# A nanobody against a bacterial Fe-S cluster protein

The starting design is a nanobody of 112 residues, modelled against a mostly helical surface of an Fe-S cluster protein from the bacterial candidate phyla. Nothing here is measured: both the structures and the effects on binding are computational predictions.

Target sequence: MAILSADVYKEMILDLYKNPLHRGVLDPCDVWHRDGSMFCGDDITIFIRFGKGKIIEDISHSGHGCAISQAAVSLLTEHVKKKTKDDALHITNEQMVAMLGIPISPARMGCALLGLKALRGALEKET

Starting nanobody: EVQLVESGGGLVQAGGSLRLSCVASGISISNKQMAWYRQPPGNERDWVATILGDRTYYADSVKGRFTVSRDNAKNTLYLQMNSLEPEDTATYYCWDISDNIWGQGTLVTVSS

Folding the sequences together gives this model.
Amino acid sequence: MAILSADVYKEMILDLYKNPLHRGVLDPCDVWHRDGSMFCGDDITIFIRFGKGKIIEDISHSGHGCAISQAAVSLLTEHVKKKTKDDALHITNEQMVAMLGIPISPARMGCALLGLKALRGALEKET
Amino acid sequence: EVQLVESGGGLVQAGGSLRLSCVASGISISNKQMAWYRQPPGNERDWVATILGDRTYYADSVKGRFTVSRDNAKNTLYLQMNSLEPEDTATYYCWDISDNIWGQGTLVTVSS
Repeated sequence: MAILSADVYKEMILDLYKNPLHRGVLDPCDVWHRDGSMFCGDDITIFIRFGKGKIIEDISHSGHGCAISQAAVSLLTEHVKKKTKDDALHITNEQMVAMLGIPISPARMGCALLGLKALRGALEKET
Repeated sequence: EVQLVESGGGLVQAGGSLRLSCVASGISISNKQMAWYRQPPGNERDWVATILGDRTYYADSVKGRFTVSRDNAKNTLYLQMNSLEPEDTATYYCWDISDNIWGQGTLVTVSS
């Protein structure tokens, strides 16, 4: 099994923290949802506009938090843009953690998964 | 049947250039987080470069010499390697990080 250095992704995580992808309030949007983490005090709001076929035509996030939660939501929103609602709902916790490319301790897991929790909340509001 | 297939490796003299290709089938690599890794003979895989959307990140040892890019129409990831050094000798692999899919690798040998 290949041994992957945790340090390889620190540059990416810091870059996404300083220069996030898809940050902002999306107006107009079809749905939005805010969620918070009791572990790190972070909060994230996800905004979604759907296009034809329930495609996620545009997506954004706002909020505040540590480098892990902010990088994770940047990675997540880039990953799901132009996917269907159904495809986005099938994203697993394990896939979200894999995108970060570093080991995530149990203490930091809530931060790593916060954006995904907010995404799921927003997707459930679409009818 | 999802596959990543690397090609373009070979023997090259120091100072030379090669372009590696990683062709994906069964999945789209558009906007995916993709990476190149390399495994020098007798050593572990080392990170080379990552592409995420339009952003790229490089290991210090290859900055300024290597460029990662992607062609969405051909569903292909590229690694342009310039100013090659003997220390760049390795098997190069592409990796779809979120789906944990590796290619089989392509060998690059740089002679002095």

Numbering runs sequentially along each chain, without an antibody scheme. In CDR2, Arg55 forms a salt bridge with the target's Asp15, hydrogen-bonds to the backbone of Asn19 and rests against Leu21. Tyr57 lies over target Glu11 and Met12 and also bonds to Asp15, while Leu52 meets target Leu16, Leu21 and Leu75.

Gln33 in CDR1 bonds to the backbone of target Met99, which Ser98 in CDR3 also touches. From the framework, Tyr37, Trp47 and Lys63 reach target Leu4, Val8 and Glu11, respectively. Each mutant is compared with its parent, the best design up to that point.

## The CDR1 and CDR2 loops

How do Arg55Phe and Ile97Val affect recognition of the target? Predicted recognition suffers badly, and the mutant has no reliable placement. Phenylalanine cannot supply arginine's salt bridge or side-chain hydrogen bond. Since Ile97 in CDR3 only grazes target Ala98, position 55 is the likelier cause.

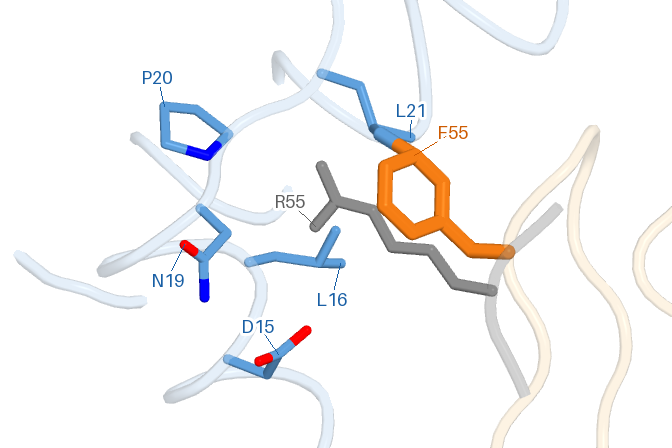
Arg55Phe near target Asp15, Asn19 and Leu21, with the old side chain gray, the new one orange and target residues blue. Each close-up shows one of several predicted models, with close polar atoms joined by dashes; the text counts only contacts that most of the models share.

Are Ser30Asp, Lys32Gln and Gly53Ala favourable for binding? Yes, they are predicted to be, and this mutant becomes the parent. Where Lys32 had no steady partner, Gln32 hydrogen-bonds to target His79 and Lys83, perhaps because a neutral amide sits more easily beside a lysine. Ala53 adds a methyl against target Leu21, and Asp30 only brushes Glu78. The binder's Asn31 gains a bond to Glu78, though Tyr37 and Ser98 lose their packing.

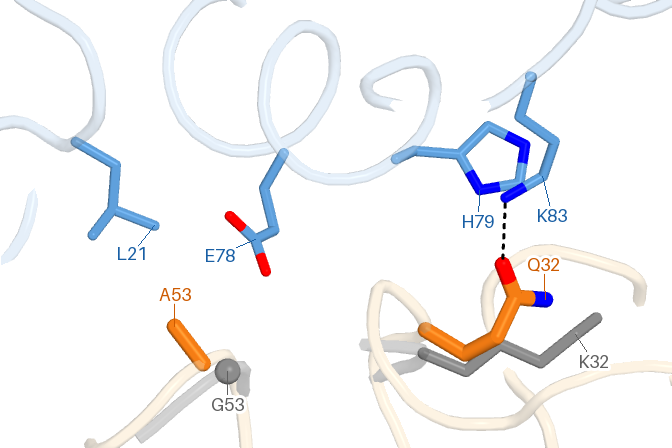
Lys32Gln and Gly53Ala beside target Leu21, Glu78, His79 and Lys83.

What would you anticipate from Asn31His with Leu52Val? An improvement in predicted binding, and both are carried forward. Like asparagine, His31 hydrogen-bonds to target Glu78, but its ring also lies against Glu78, Lys81 and Lys82. Val52 keeps only target Leu75 from leucine's partners. Its smaller size may let the loop settle, since Ala53 now nestles against Glu78, but neither change is tested alone.

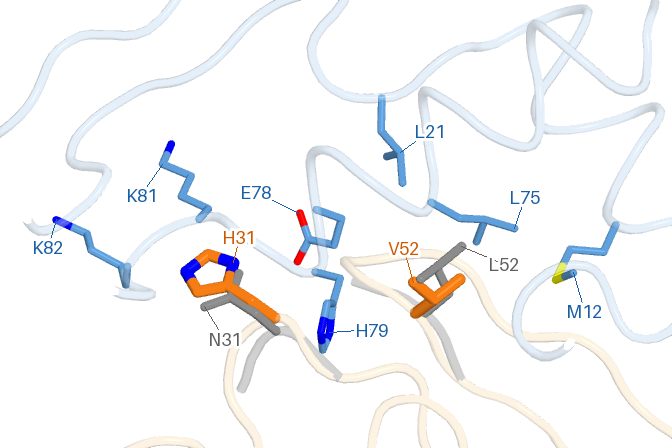
Asn31His and Leu52Val with target Leu21, Leu75, Glu78, Lys81 and Lys82.

Would His31Gln, Gln32Asn and Ala53Arg bind less well than the parent? Yes, much weaker binding is predicted. Arg53 gains a salt bridge with target Glu78, but Gln31 hardly reaches that residue, and the shorter Asn32 loses the bonds to His79 and Lys83. The whole binder shifts, breaking Gln33's bond to the target backbone.

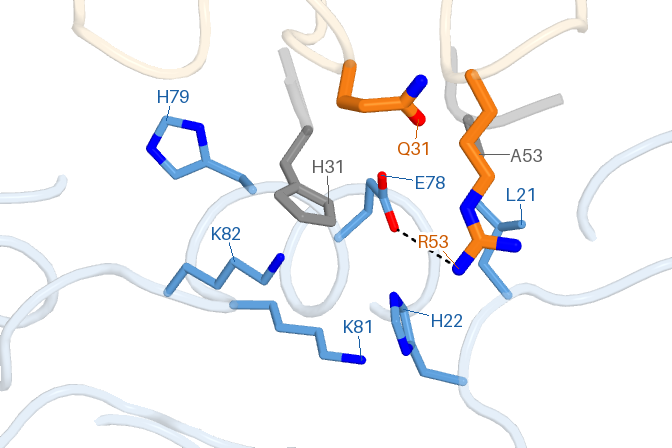
Ala53Arg and His31Gln around target Leu21, Glu78, Lys81 and Lys82.

Do Gln32Ile and Arg55Tyr make the binder bind better? No, it is predicted to bind far worse. Tyr55 keeps the bond to target Asn19 and lies against Leu16 and Leu21, but has no charge to pair with Asp15. Ile32 cannot make glutamine's side-chain hydrogen bonds. Nonpolar contact seems a poor substitute for these polar links.

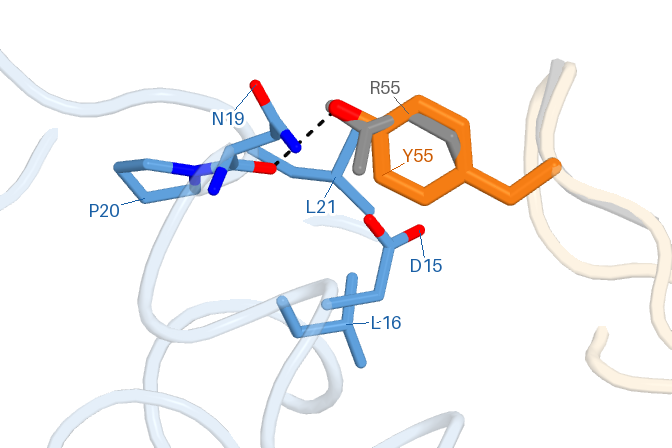
Arg55Tyr among target Asp15, Leu16, Asn19 and Leu21.

Do Gln33Asp, Val52Leu and Arg55Tyr leave affinity intact? No, predicted affinity drops sharply, with no dependable binding geometry. The Arg55 salt bridge is again impossible, and aspartate, shorter and negative, is probably ill suited to replace Gln33 at the backbone of target Met99.

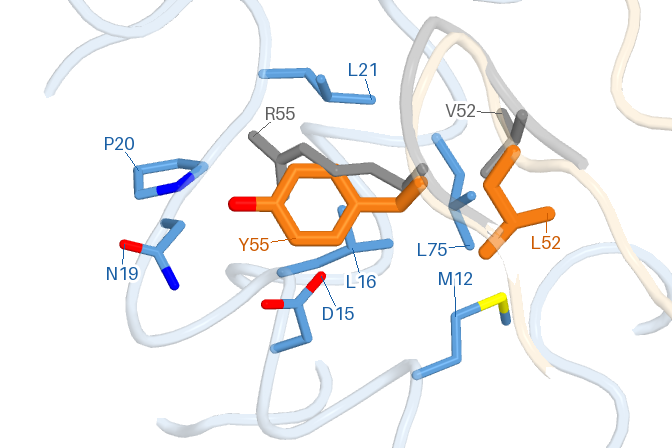
Arg55Tyr and Val52Leu near target Asp15, Asn19 and Leu75, with the mutant laid onto the parent's pose.

## CDR3 and the CDR2 side chains

What do Ser28Thr, Trp95Tyr and Ile97Val do to recognition? It improves in the prediction, giving a new parent. The contacts do not explain why: Thr28 in CDR1 has no steady partner, Tyr95 touches target Met1 less than tryptophan did, and Val97 only skims Ala98 and Met99. Valine is evidently acceptable at 97, which supports blaming Arg55Phe in the first mutant.

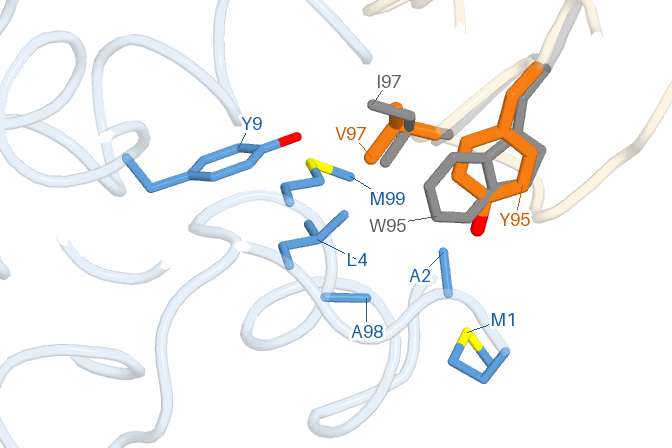
Ile97Val and Trp95Tyr near target Met1, Ala98 and Met99.

Is Arg55Ala with Tyr57Arg a favourable pair? No, it is predicted to be strongly unfavourable, and the binder finds no convincing position. Both original side chains bond to target Asp15. Moving the positive charge to 57 apparently cannot replace them, and it sacrifices the ring lying over target Met12.

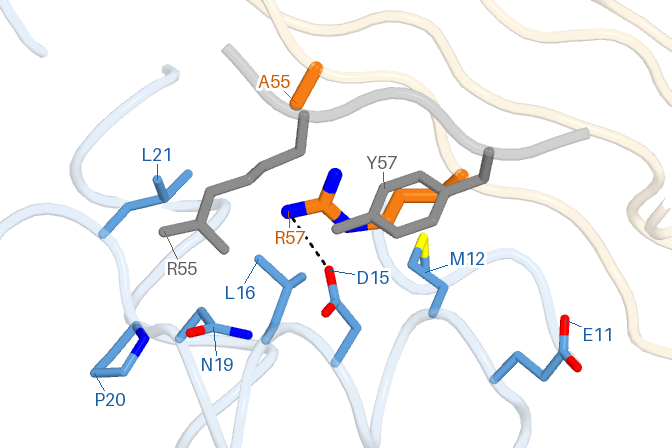
Tyr57Arg and Arg55Ala beside target Glu11, Met12, Asp15 and Asn19.

If you tried Gln32Lys and Val52Leu, what would you expect? A decline in predicted binding. Both restore starting residues. Leu52 regains target Leu16 and Leu21, but Lys32 loses the bond to Lys83, whose charge it shares. His31 also slips off target Lys81 and Lys82, and Ala53 off Leu21.

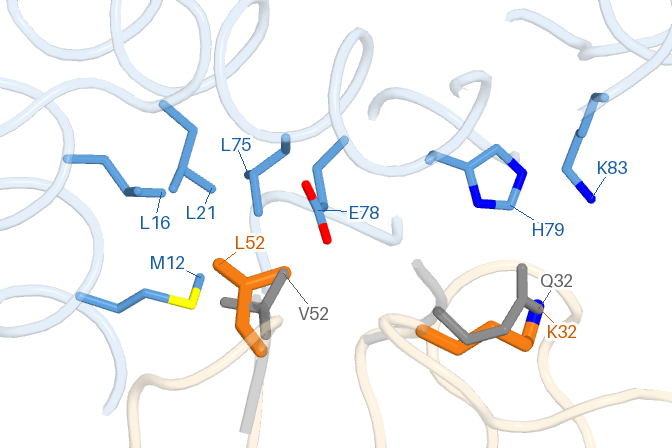
Val52Leu and Gln32Lys with target Leu16, Leu21, Leu75, His79 and Lys83.

Should Val52Leu with Ala53Arg bind less well than the parent? Yes, weaker binding is anticipated. Leu52 again reaches more of the target's leucines, and Arg53 adds a salt bridge with Glu78, so the contacts alone do not account for the decline. Crowding, or the cost of burying a charge, may outweigh them.

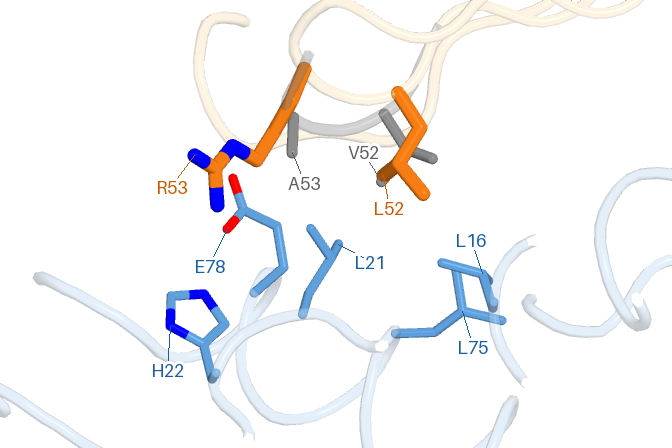
Val52Leu and Ala53Arg against target Leu16, Leu21, Leu75 and Glu78.

## Positions 31 and 53 to 57

Would His31Phe, Asp54Gln and Arg55Val strengthen binding? No, modelled binding is worse. The binder shifts, and Phe31, unable to hydrogen-bond to target Glu78, settles against His79, Ile91, Gln95 and Met99. Gln54 now meets Glu78, but Val55 makes only glancing contacts, with no salt bridge to Asp15. The new nonpolar patch seems not to repay these losses.

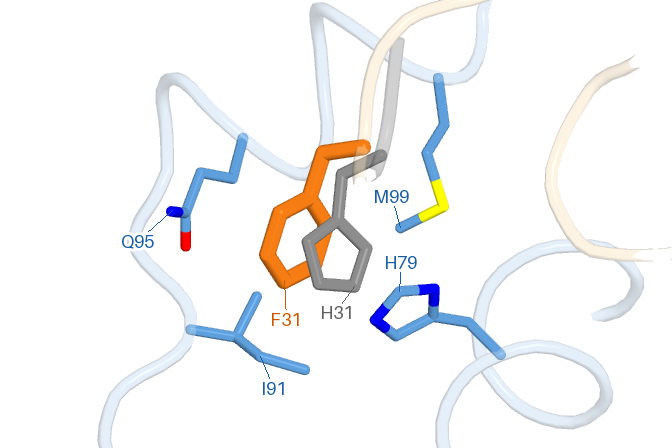
His31Phe near target His79, Ile91, Gln95 and Met99, with the parent laid onto the new pose.

Does affinity survive His31Trp, Ala53Tyr and Arg55Gln? No, predicted affinity falls steeply, and no trustworthy complex emerges. Larger rings at 31 and 53 may crowd target Glu78, which both original residues touch, while glutamine lacks arginine's reach and charge.

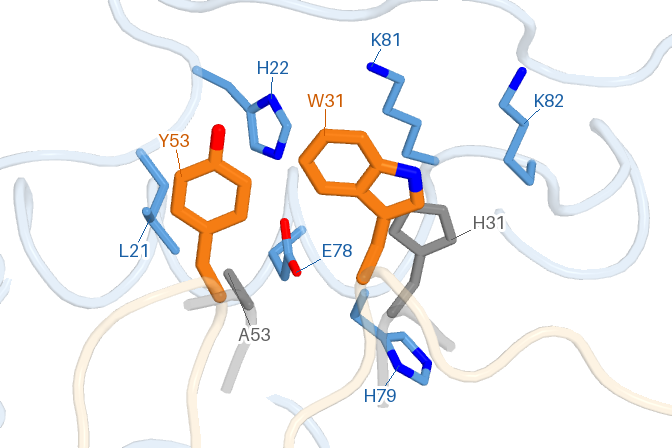
His31Trp and Ala53Tyr around target Leu21, Glu78, Lys81 and Lys82.

How does recognition respond to Arg55Glu and Tyr57Met? It is predicted to suffer greatly. Glu55 makes no lasting contact, as expected of an acid near target Asp15. Met57 still touches target Met12 but has no hydroxyl for Asp15, and the binder's Lys63 loses its salt bridge with Glu11.

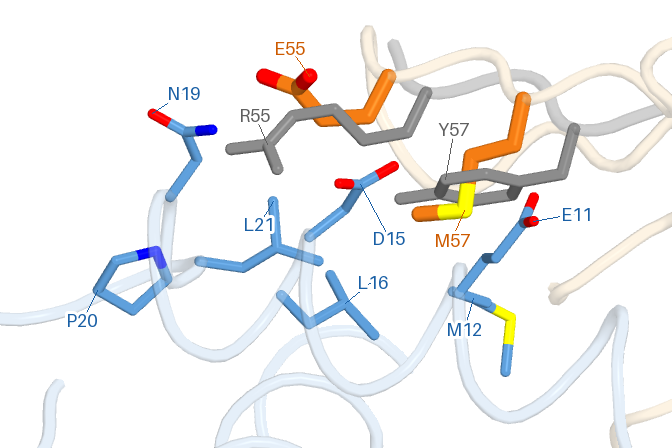
Tyr57Met and Arg55Glu beside target Glu11, Met12 and Asp15.

## CDR3 together with the other loops

Are Gln33Gly, Tyr95Leu and Ser98Gln favourable changes? No, the prediction is strongly unfavourable. Glycine has no side chain to bond to the backbone of target Met99. Gln98 touches His79 and Met99, but loses the backbone bond that Ser98 makes to target Gln95 in the parent. Leu95 only brushes target Ala2. The lost hydrogen bonds are the likeliest explanation.

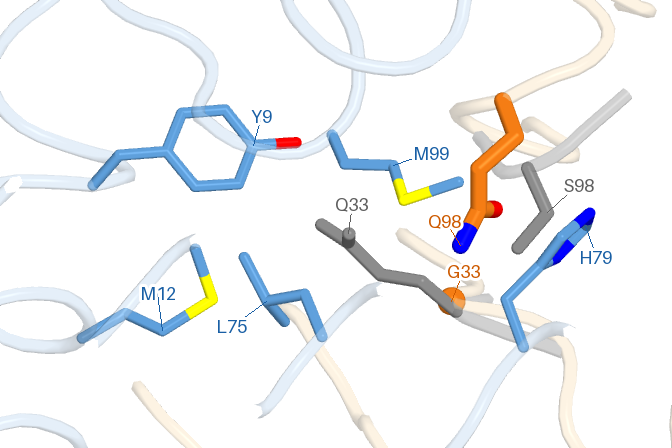
Ser98Gln and Gln33Gly near target Met12, His79 and Met99.

What outcome would you anticipate for Val52Phe, Asp54Ser and Ser98Asp? A large decline in predicted binding. Phe52 spreads over the target's leucines and Glu78, Asp98 adds a hydrogen bond to His79, and Ser54 gives up only a faint touch on Leu21. These contacts do not explain the loss, though excess bulk at 52 would fit the leucine mutants too.

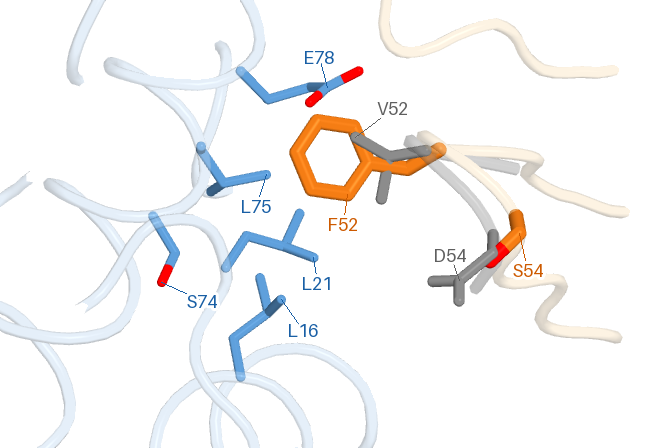
Val52Phe and Asp54Ser with target Leu16, Leu21, Leu75 and Glu78.

Would one expect His31Thr, Arg55Ser and Asp99Asn to weaken binding? Yes, far weaker binding is predicted. Thr31 bonds to target Lys83 but abandons Glu78, and Ser55 scarcely reaches Asp15. Asn99 loses the hydrogen bond from the binder's Asp99 to target Gln95. With all three loops losing bonds, the cost cannot be assigned to one.

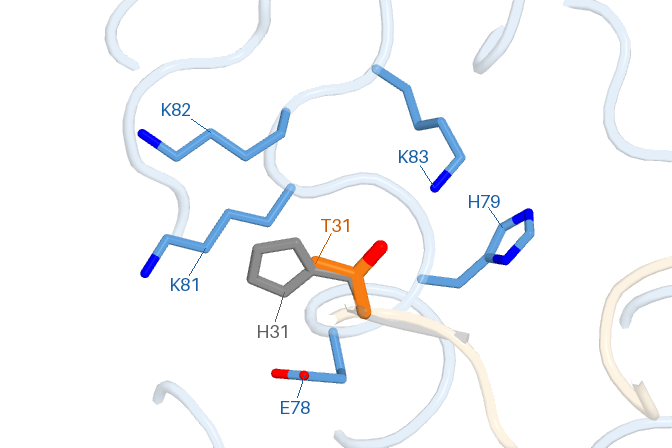
His31Thr near target Glu78, Lys81, Lys82 and Lys83.

Do Arg55Phe, Tyr57Glu and Ser98Gln improve binding? No, computed binding is much worse, and the placement is too uncertain to read contacts from. Losing arginine's charge while placing an acid by target Glu11 and Asp15 probably turns attraction into repulsion.

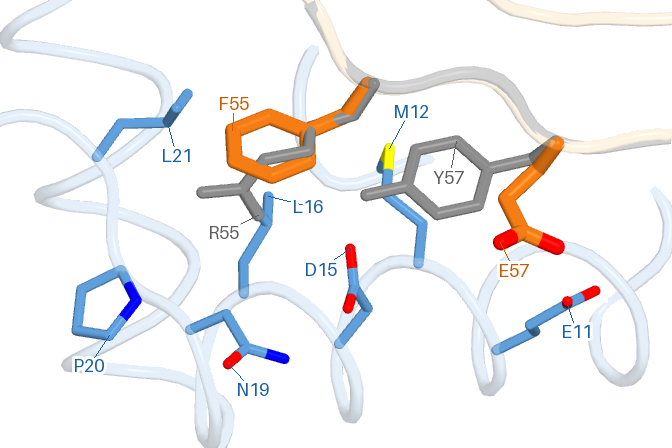
Arg55Phe and Tyr57Glu near target Glu11, Asp15 and Asn19, with the mutant laid onto the parent's pose.

Do Tyr95Ser and Asn100Leu leave affinity intact? Yes, predicted affinity is about the same, so the parent stays. Ser95 gives up a faint touch on target Met1, and position 100 trades Met1 for target Glu94 and Gln95. Contact with the target's N-terminus seems to matter little.

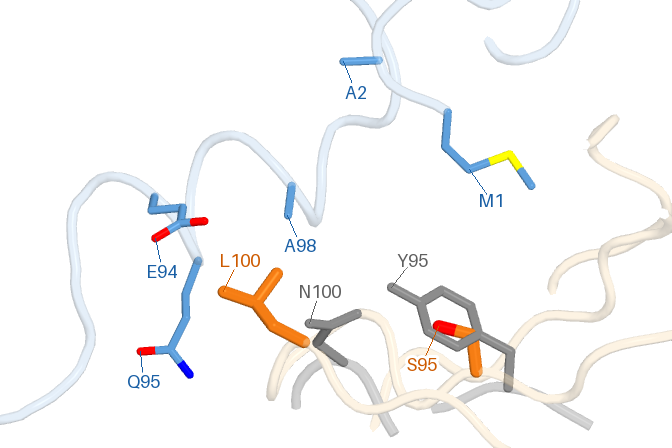
Asn100Leu and Tyr95Ser near target Met1, Glu94 and Gln95.

What is the effect of Arg55Ser, Tyr95Asp and Ser98Arg on recognition? Predicted recognition suffers severely. Arg98 hydrogen-bonds to target His79 and lies along Gln95 and Met99, but the backbone bond to Gln95 is gone. Asp95 has no steady partner, and Ser55 again only grazes Asp15. An arginine in CDR3 apparently cannot make up for the one removed from CDR2.

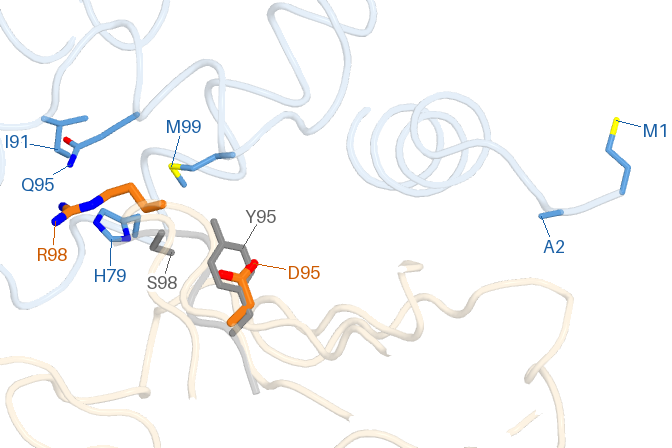
Ser98Arg and Tyr95Asp near target Met1, His79, Gln95 and Met99.

## The whole interface

The best design carries Ser28Thr, Ser30Asp, Asn31His, Lys32Gln, Leu52Val, Gly53Ala, Trp95Tyr and Ile97Val. It is predicted to bind far better than the start, with a confidently modelled interface.

Final nanobody: EVQLVESGGGLVQAGGSLRLSCVASGITIDHQQMAWYRQPPGNERDWVATIVADRTYYADSVKGRFTVSRDNAKNTLYLQMNSLEPEDTATYYCYDVSDNIWGQGTLVTVSS

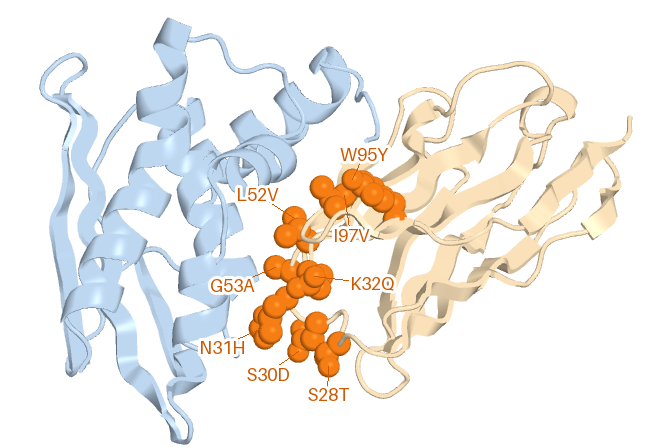
The final complex, with the target pale blue, the binder pale orange and side chains that differ from the start as orange spheres.

What does this target want from a binder? Because the changes come in groups, each position's role is inferred. The predictions most consistently favour Arg55, long and positive, spanning target Asp15 and Asn19; every mutant lacking it fares worse. Beside it they favour Tyr57, with its ring over target Met12 and hydroxyl on Asp15, while Lys63 pairs with Glu11.

In CDR1 they favour polar side chains: His31 at target Glu78, neutral Gln32 at Lys83 and Gln33 at the Met99 backbone. Small, nonpolar Val52 and Ala53 suit target Leu75 and Leu21. In CDR3, Ser98 and Asp99 hold target Gln95, while positions 95 and 100 appear more forgiving.

The predictions argue against acids facing target Glu11 and Asp15, bulk at 52 or 53, and trading established hydrogen bonds for extra nonpolar contact.